The starting design is a helical minibinder of 71 residues that lies across the β-strands of its target, a YbjN domain-containing protein from the TACK group.

Target sequence: MLSEDLVKKVKDILDGMNVRYEEGKVKDATFLISLWRTDKWDELEIDIVISPGNLVVLFSTLPVSSEGRENWLLNKNWDYNFAHFATDISGNVIVVSNIRGEDVSEELMRLSLASIIRAADDLKEAIEEESGNTIR

Starting binder sequence: MESEEESDFDVVLNILSKRNSPTLLQMIFGMVEDDEEKEELLELMKEYAKDNPRMRRAVDYLASSFYSERR

This is the structural model for those sequences.
Amino acid sequence: MLSEDLVKKVKDILDGMNVRYEEGKVKDATFLISLWRTDKWDELEIDIVISPGNLVVLFSTLPVSSEGRENWLLNKNWDYNFAHFATDISGNVIVVSNIRGEDVSEELMRLSLASIIRAADDLKEAIEEESGNTIR
Amino acid sequence: MESEEESDFDVVLNILSKRNSPTLLQMIFGMVEDDEEKEELLELMKEYAKDNPRMRRAVDYLASSFYSERR
């Protein structure tokens, strides 16, 4: 699938879901930046990168350090079928989903987004429980 | 009229500076293959991130990694 066709397909899917996003381009890659309100996040940013290599990467960078919770993150990765926790180069927790361009569909996009949101909410809930345990 | 401007980085970096997403900086940096373009991109990233400690840490990490790998 040509990169331009893949970008159009992803945008059509997001538009059909009433998702608002900003679009940017660098080289031959397209970035779609969306903001979500979830059960635990007033504003969760989910970014979508569509590259010429027939790959769609969906991810959310969370304002949470991975330090001290690596085992929790690894164990939680059993809970999500279409996304996983990772870290960026600064040690921030991210949630990532990768879709091959030829596999992109509305259903898979919905599953990937839902998995990202669920993982982000689970982490926020865990942090809140830690804060509750330290209230004195 | 002009279609070969490197100002595409300025547009994306301006968006990214507002969204505070270090992961996008990492991905953008990985998409540029030419080392001279990477050096130019690092300088632009430093300027956009200079008042944002979280983004500046990401840019510093990219710079350190880049120059370390080029030895």
């Amino acid at each position: 699938m040509l990169s331009e066709d893949l970008v159009k397909k992803v945008k059509d899917i997001l538009d059909g879901m009433n998702v608002r996003y900003e679009e940017g381009k660098v080289k031959d890659a397209t970035f779609l930046i969306s903001l979500w309100r979830t059960d635990k996040w007033d504003e969760l940013e989910i970014d979508i990168v569509i590259s010429p290599g027939n790959l769609v990467v969906l991810f959310s960078t969370l304002p949470v350090s991975s330090e001290g919770r690596e085992n929790w993150l690894l164990n939680k990765n059993w809970d999500y079928n279409f996304a996983h926790f990772a870290t960026d180069i600064s040690g921030n927790v991210i949630v990532v989903s990768n879709i091959r361009g030829e596999d992109v569909s509305e259903e898979l996009m919905r599953l990937s987004l839902a998995s990202i949101i669920r993982a982000a909410d689970d982490l926020k809930e865990a942090i809140e429980e830690e804060s509750g345990n330290t209230i004195r | 009229m002009e279609s070969e401007e490197e100002s595409d980085f300025d547009v994306v970096l301006n968006i990214l500076s507002k969204r505070n997403s270090p992961t996008l900086l990492q991905m953008i940096f990985g998409m540029v293959e030419d080392d001279e373009e990477k050096e130019e991109l690092l300088e632009l990233m430093k300027e956009y991130a200079k008042d944002n400690p979280r983004m500046r840490r990401a840019v510093d990490y990219l710079a350190s990694s880049f120059y370390s790998e080029r030895r």

Helix 2 of the binder runs over the target's Phe31, Ile33, Val49 and Phe59 and hydrogen-bonds to its Thr61 and Asp88. Helix 1 rests against target Val26, helix 3 forms a salt bridge with target Lys27, and helix 4 meets the target loop that carries Ile89. Nothing here is measured in an assay: all structures and effects on binding are a model's predictions. Each mutant is made from and compared with the current lead, initially the starting design.

## Mutant 1: F9W/R19I

Together, F9W in helix 1 and R19I in the following loop leave computed binding about level. In the starting design, Phe9 touches target Val26, while Arg19 lies against target Ile33 and Leu35 and forms a salt bridge with Glu45. Isoleucine cannot keep that charge pairing, but the mutant has no reliable pose from which to read new contacts. Neither replacement is kept.

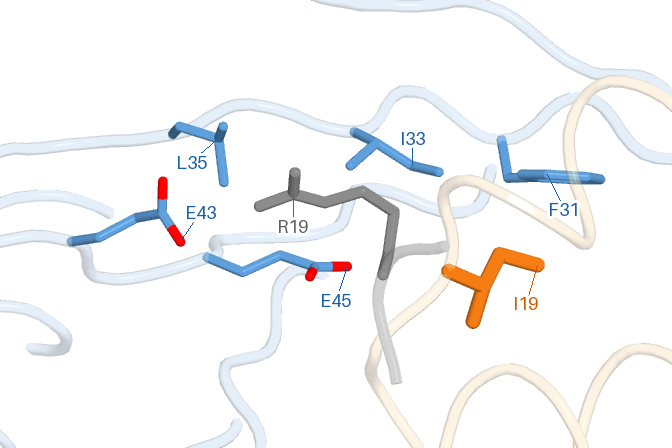
R19I near target Phe31, Ile33, Leu35, Glu43 and Glu45, with the old side chain in gray, the new one in orange and target residues in blue. The close-ups each come from a single predicted structure, whose polar contacts are dashed; the text follows the consensus of the predictions, so the two can differ.

## Mutant 2: L24Y/I28W

The helix 2 pair L24Y/I28W is predicted to diminish binding. Binder Leu24 normally sits among target Phe31, Ile33 and Phe59, and binder Ile28 against target Val26 and Phe31. Bulky aromatic rings may overfill this hydrophobic patch, although the mutant's placement is too uncertain to show it, and either replacement could be responsible.

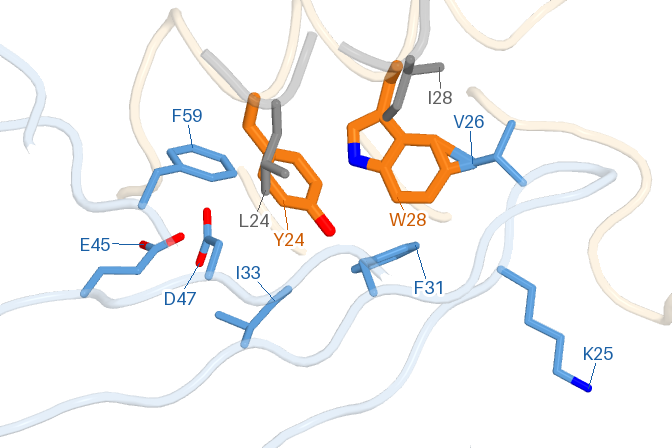
L24Y/I28W with target residues including Val26, Phe31, Ile33 and Phe59.

## Mutant 3: Q26E

With Q26E in helix 2, the binder is predicted to bind far more tightly. Glutamate has nearly the shape of glutamine, and it preserves both the packing against target Ile89 and the hydrogen bond to that residue's backbone. It also puts a negative charge near target Asp88, which would ordinarily be unfavorable. Elsewhere, target Phe31 gains contact with binder Val12 and loses it with binder Met31. These shifts do not readily explain so large a gain. The mutant becomes the current lead.

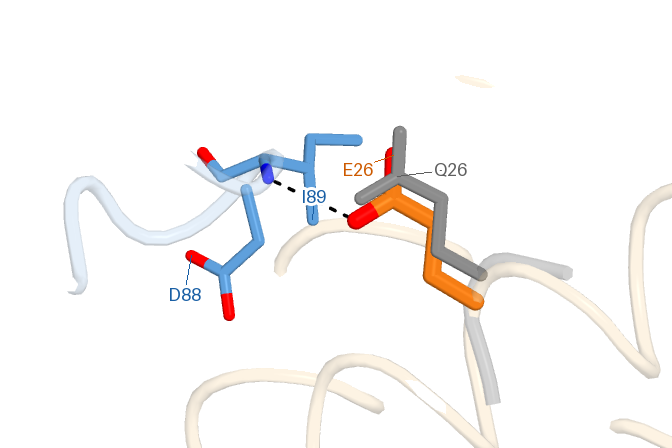
Q26E beside target Asp88 and Ile89.

## Mutant 4: I28A

Computed binding goes down sharply with I28A in helix 2. In the current lead, Ile28 rests on target Val26; with alanine, the model cannot place the binder with confidence. A lone methyl group is probably too small to maintain the hydrophobic packing here.

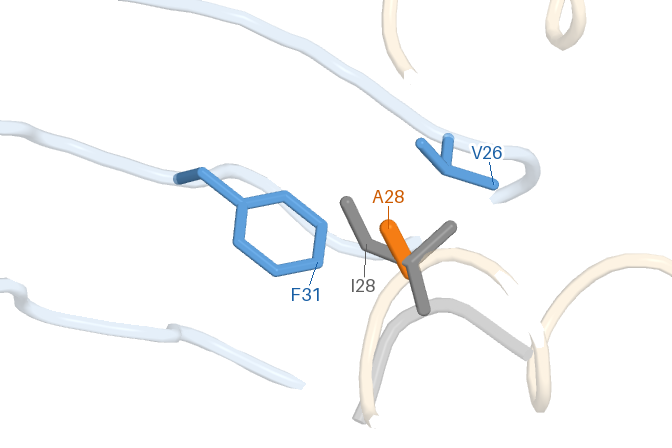
I28A next to target Val26 and Phe31.

## Mutant 5: K18R/I28V

Combining K18R in helix 1 with I28V in helix 2 is predicted to be harmful. Binder Lys18 has no stable partner, whereas arginine forms a salt bridge with target Glu22, as binder Arg19 now does too. Valine retains the contact with target Val26, but binder Met27 loses target Val57. The new charge pairs thus bring no net benefit, and the decline cannot be assigned to either replacement alone.

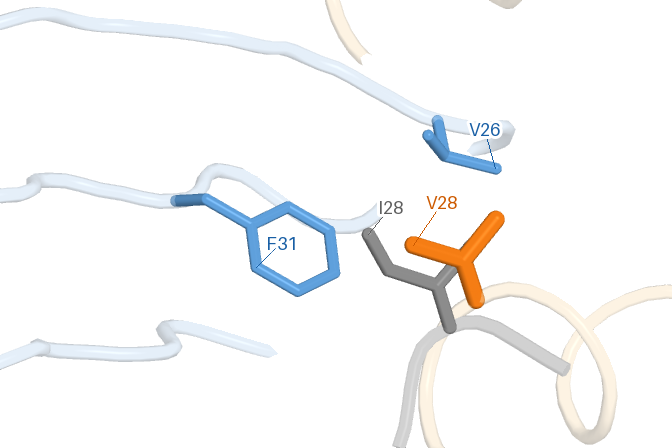
I28V with target Val26 and Phe31.

## Mutant 6: F9V

The helix 1 replacement F9V is predicted to diminish binding greatly. Binder Phe9 reaches target Val26, while the shorter valine makes no lasting contact. Nearby, binder Glu5 loses a salt bridge with target Lys27, and binder Val12 parts from target Phe31. This spread of losses suggests that the large ring helps position helix 1.

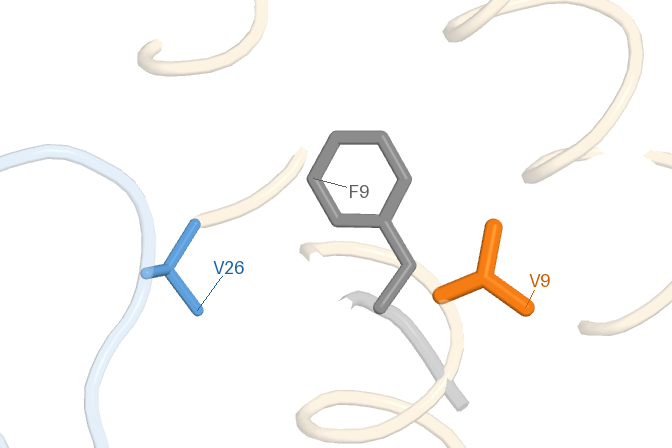
F9V alongside target Val26.

## Mutant 7: M31F

At the end of helix 2, M31F is predicted to be harmless, with no clear gain. Binder Met31 touches target Ala29, and phenylalanine keeps that contact while extending to target Val49 and Ser51. Target Lys27 picks up packing from binder Val32 but loses its salt bridge with binder Glu5. The gains and the loss may offset each other, and the current lead still carries only Q26E.

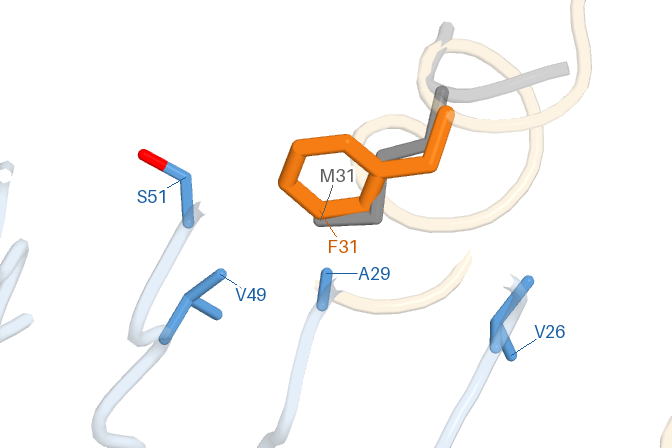
M31F among target Val26, Ala29, Val49 and Ser51.

## Mutant 8: T23K/L24H

A binder carrying T23K/L24H, early in helix 2, is predicted to bind far more weakly. Binder Thr23 fits against target Phe59 and Ile94 while hydrogen-bonding to Thr61 and Asp88, a mixed site that suits a small side chain with both a methyl and a hydroxyl. Binder Leu24 contacts target Phe31, Ile33, Asp47 and Phe59. No dependable pose emerges for the mutant. A long, charged lysine and a polar histidine plausibly fit these sites poorly, though their effects are not separated.

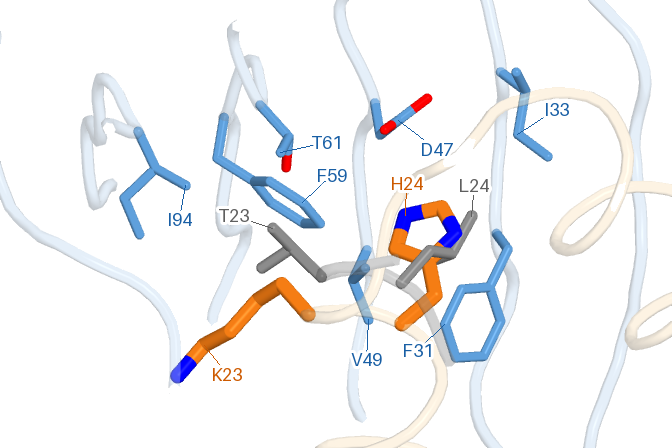
T23K/L24H with target residues including Phe31, Ile33, Asp47, Phe59, Thr61 and Ile94.

## Mutant 9: I28V/M31F

The helix 2 combination I28V/M31F is predicted to boost binding. Binder Val28 keeps target Val26 and adds target Phe31. The binder's own new Phe31 spans target Val26, Ala29, Val49 and Ser51, where methionine reaches only Ala29. Since M31F alone is neutral and I28V with K18R is unfavorable, the benefit appears to depend on the pairing. The positions are about a helical turn apart, so trimming one side chain may let the larger ring settle beside it. The current lead is now Q26E/I28V/M31F.

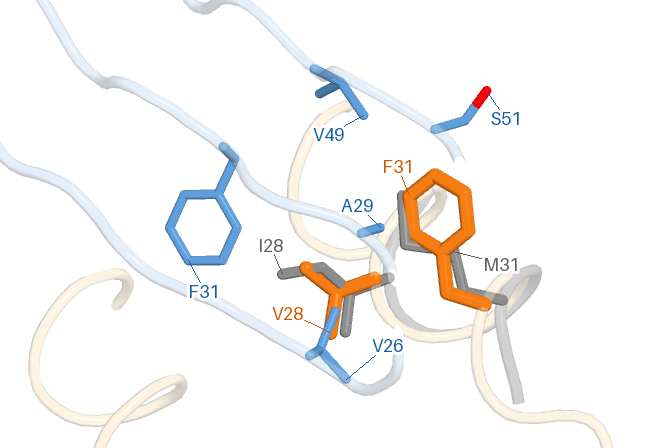
I28V/M31F with target Val26, Ala29, Phe31, Val49 and Ser51.

## Mutant 10: R19G

With R19G, in the loop between helices 1 and 2, computed binding goes up by a wide margin. In the current lead, Arg19 lies against target Ile33, Leu35 and Glu45 and forms a salt bridge with Glu43; glycine only grazes Ile33 and Glu45. However, binder Ile15 moves from target Glu22 onto target Gly24 and Phe31, and binder Lys18 takes up contact with Glu22. Removing the side chain, or giving the loop glycine's backbone freedom, may allow helix 1 to seat better. R19G is carried forward.

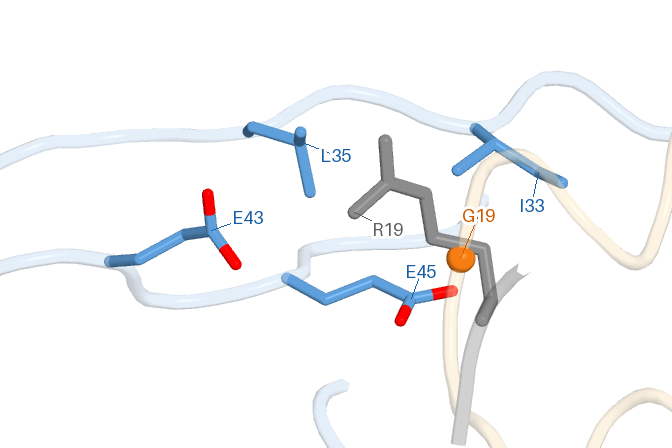
R19G near target Ile33, Leu35, Glu43 and Glu45.

## Mutant 11: F9V

Made in this newer background, F9V is predicted to be very harmful. Neither phenylalanine nor valine now contacts the target consistently, so direct packing does not explain the result. Binder Ile15 loses target Gly24, while binder Met27 gains target Val57. The ring may support the binder's own fold, and valine is also less favorable in a helix.

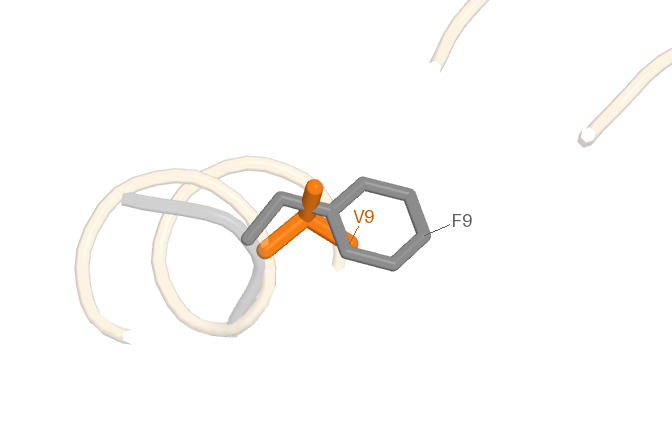
F9V, with no target residue close enough to be drawn.

## Mutant 12: A58G

In helix 4, A58G is predicted to diminish binding. Alanine only brushes target Ser90, and glycine is similarly marginal against target Ile89 and Ser90. With so little changing at this contact, a likelier cause is that flexible glycine destabilizes the helix.

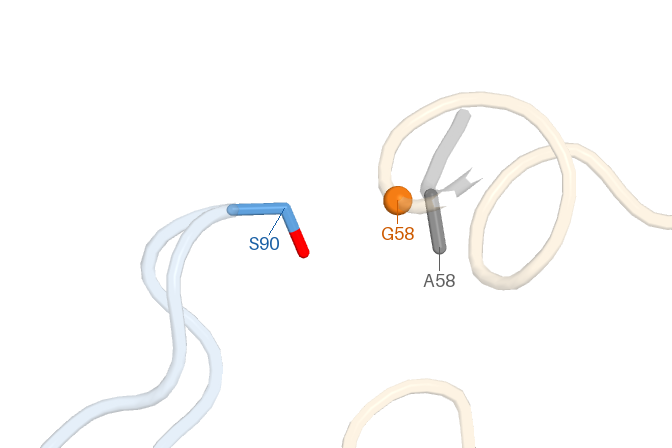
A58G beside target Ser90.

## Mutant 13: E39V

Computed binding is essentially unchanged by E39V in helix 3. Neither side chain engages the target steadily, which may be why exchanging a charge for a hydrophobic group matters so little. The replacement is not kept.

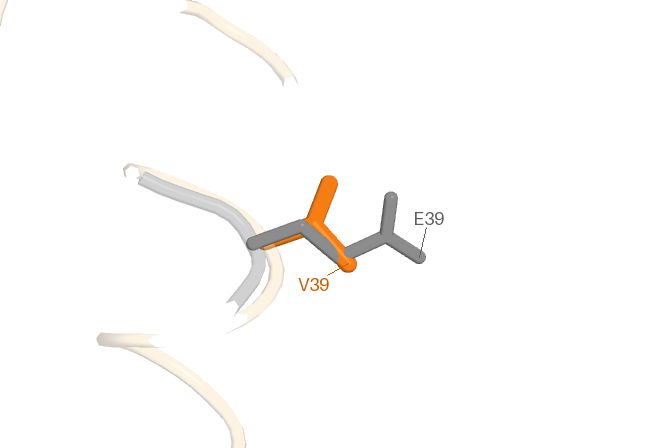
E39V, with no target residue near enough to show.

## Mutant 14: R54F

The helix 4 replacement R54F is predicted to be neither helpful nor harmful. Binder Arg54 leans on target Pro63. Phenylalanine does the same and also reaches target Asn92, while binder Arg57 gains target Ser90. This site seems to accept either a charged chain or a ring without rewarding the extra contact, and the current lead keeps its arginine.

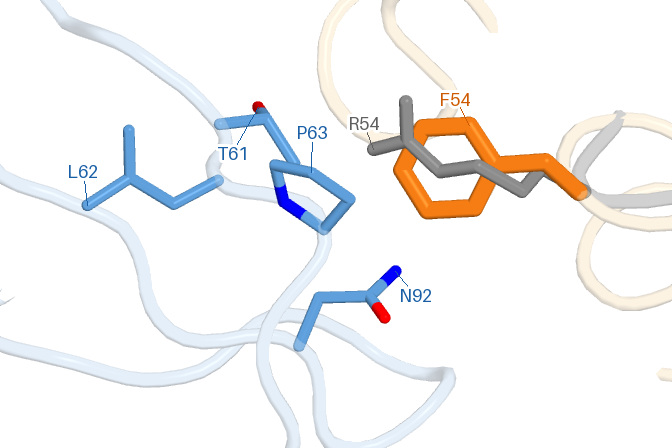
R54F with target Thr61, Leu62, Pro63 and Asn92.

## Mutant 15: E2S

Near the binder's N-terminus, E2S is predicted to be harmless but no improvement. This loop position has no persistent target contact as either glutamate or serine, consistent with the lack of effect. The current lead stands.

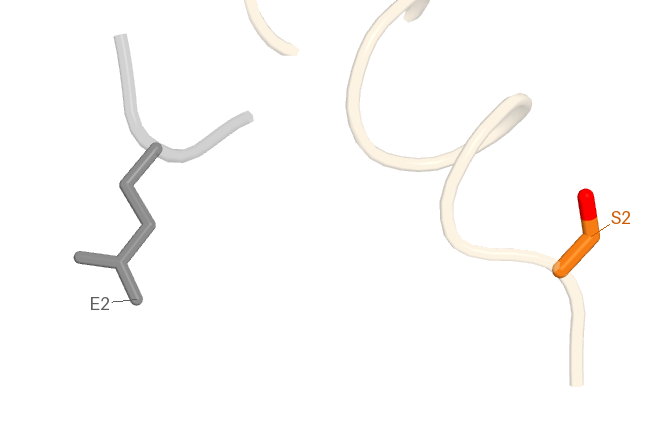
E2S, with the old binder overlaid on the new pose and no target residue close enough to be drawn.

## Mutant 16: V32A

With V32A, in the loop after helix 2, the binder is predicted to bind much more weakly. Binder Val32 presses against target Lys27, a contact that alanine does not sustain. Helix 1 contacts also shift: binder Val12 and Ile15 both leave target Phe31, while binder Phe9 meets target Val26 and binder Val12 meets target Gly24 and Lys25. The branched valine may therefore help hold the wider interface in register.

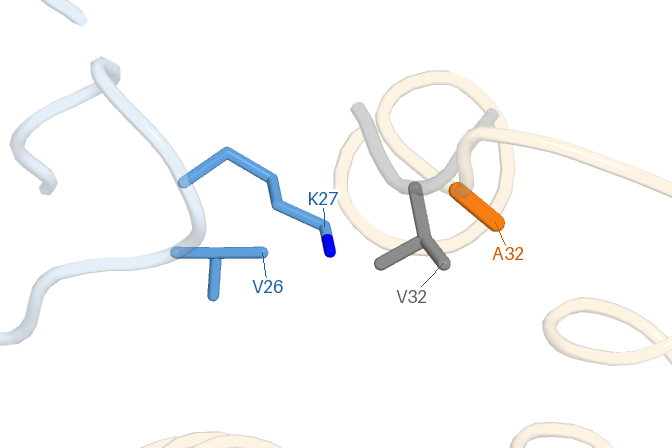
V32A next to target Val26 and Lys27.

## Mutant 17: E6R/V12L

Computed binding goes down steeply for E6R/V12L. Binder position 6, in the N-terminal loop, has no regular target partner before or after. In helix 1, leucine keeps valine's contacts with target Val26 and Phe31 and adds Gly24. The contacts alone do not account for the drop, which could reflect crowding by leucine, the charge reversal, or both.

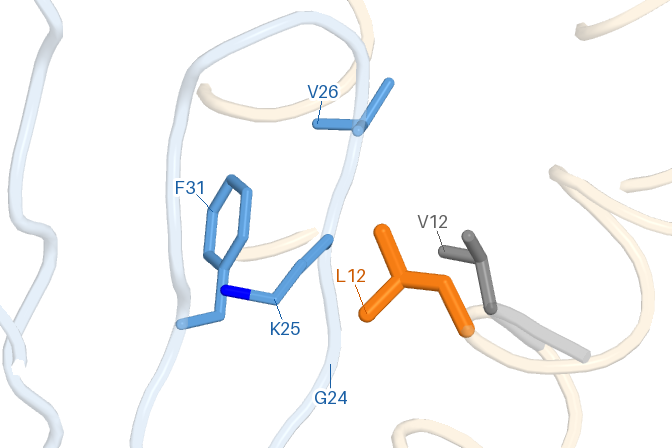
V12L with target Gly24, Lys25, Val26 and Phe31.

## The resulting design

The best design overall is mutant 10, which carries R19G/Q26E/I28V/M31F. It is predicted to bind far more tightly than the starting design, and its interface is modelled with confidence.

Final binder sequence: MESEEESDFDVVLNILSKGNSPTLLEMVFGFVEDDEEKEELLELMKEYAKDNPRMRRAVDYLASSFYSERR

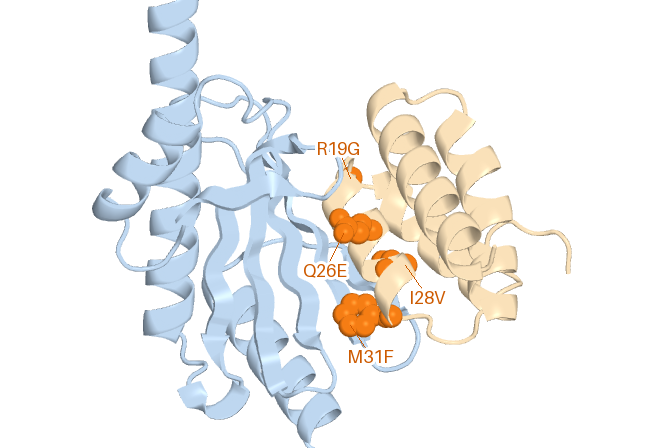
The whole final complex, with the target in pale blue, the binder in pale orange and the side chains that differ from the start as orange spheres.

The predictions favor a binder that covers the target's hydrophobic strand surface with closely fitted side chains. Binder helix 2 carries the center, with a small hydrogen-bonding threonine at 23, aliphatic leucine at 24, methionine at 27, and valine at 28 paired with phenylalanine at 31. Glutamate is strongly preferred to glutamine at binder position 26, for reasons the contacts leave unclear. Binder Val12, Ile15 and Leu16 cluster on target Phe31, with glycine preferred to arginine at 19 in the adjoining loop. Around the edges, binder Val32 and Glu37 engage target Lys27, binder Ser21 hydrogen-bonds to target Asp47 and Thr61, and binder Tyr61 rests on target Ile89.

The predictions disfavor shrinking binder Phe9 to valine, positions 28 or 32 to alanine, or Ala58 to glycine, even where the original side chain has little target contact. They also disfavor, as pairs, large aromatics at 24 and 28, lysine and histidine at 23 and 24, K18R/I28V and E6R/V12L. Added contacts or salt bridges do not by themselves raise computed binding, which appears to depend more on how well neighboring side chains fit together and keep the helices seated.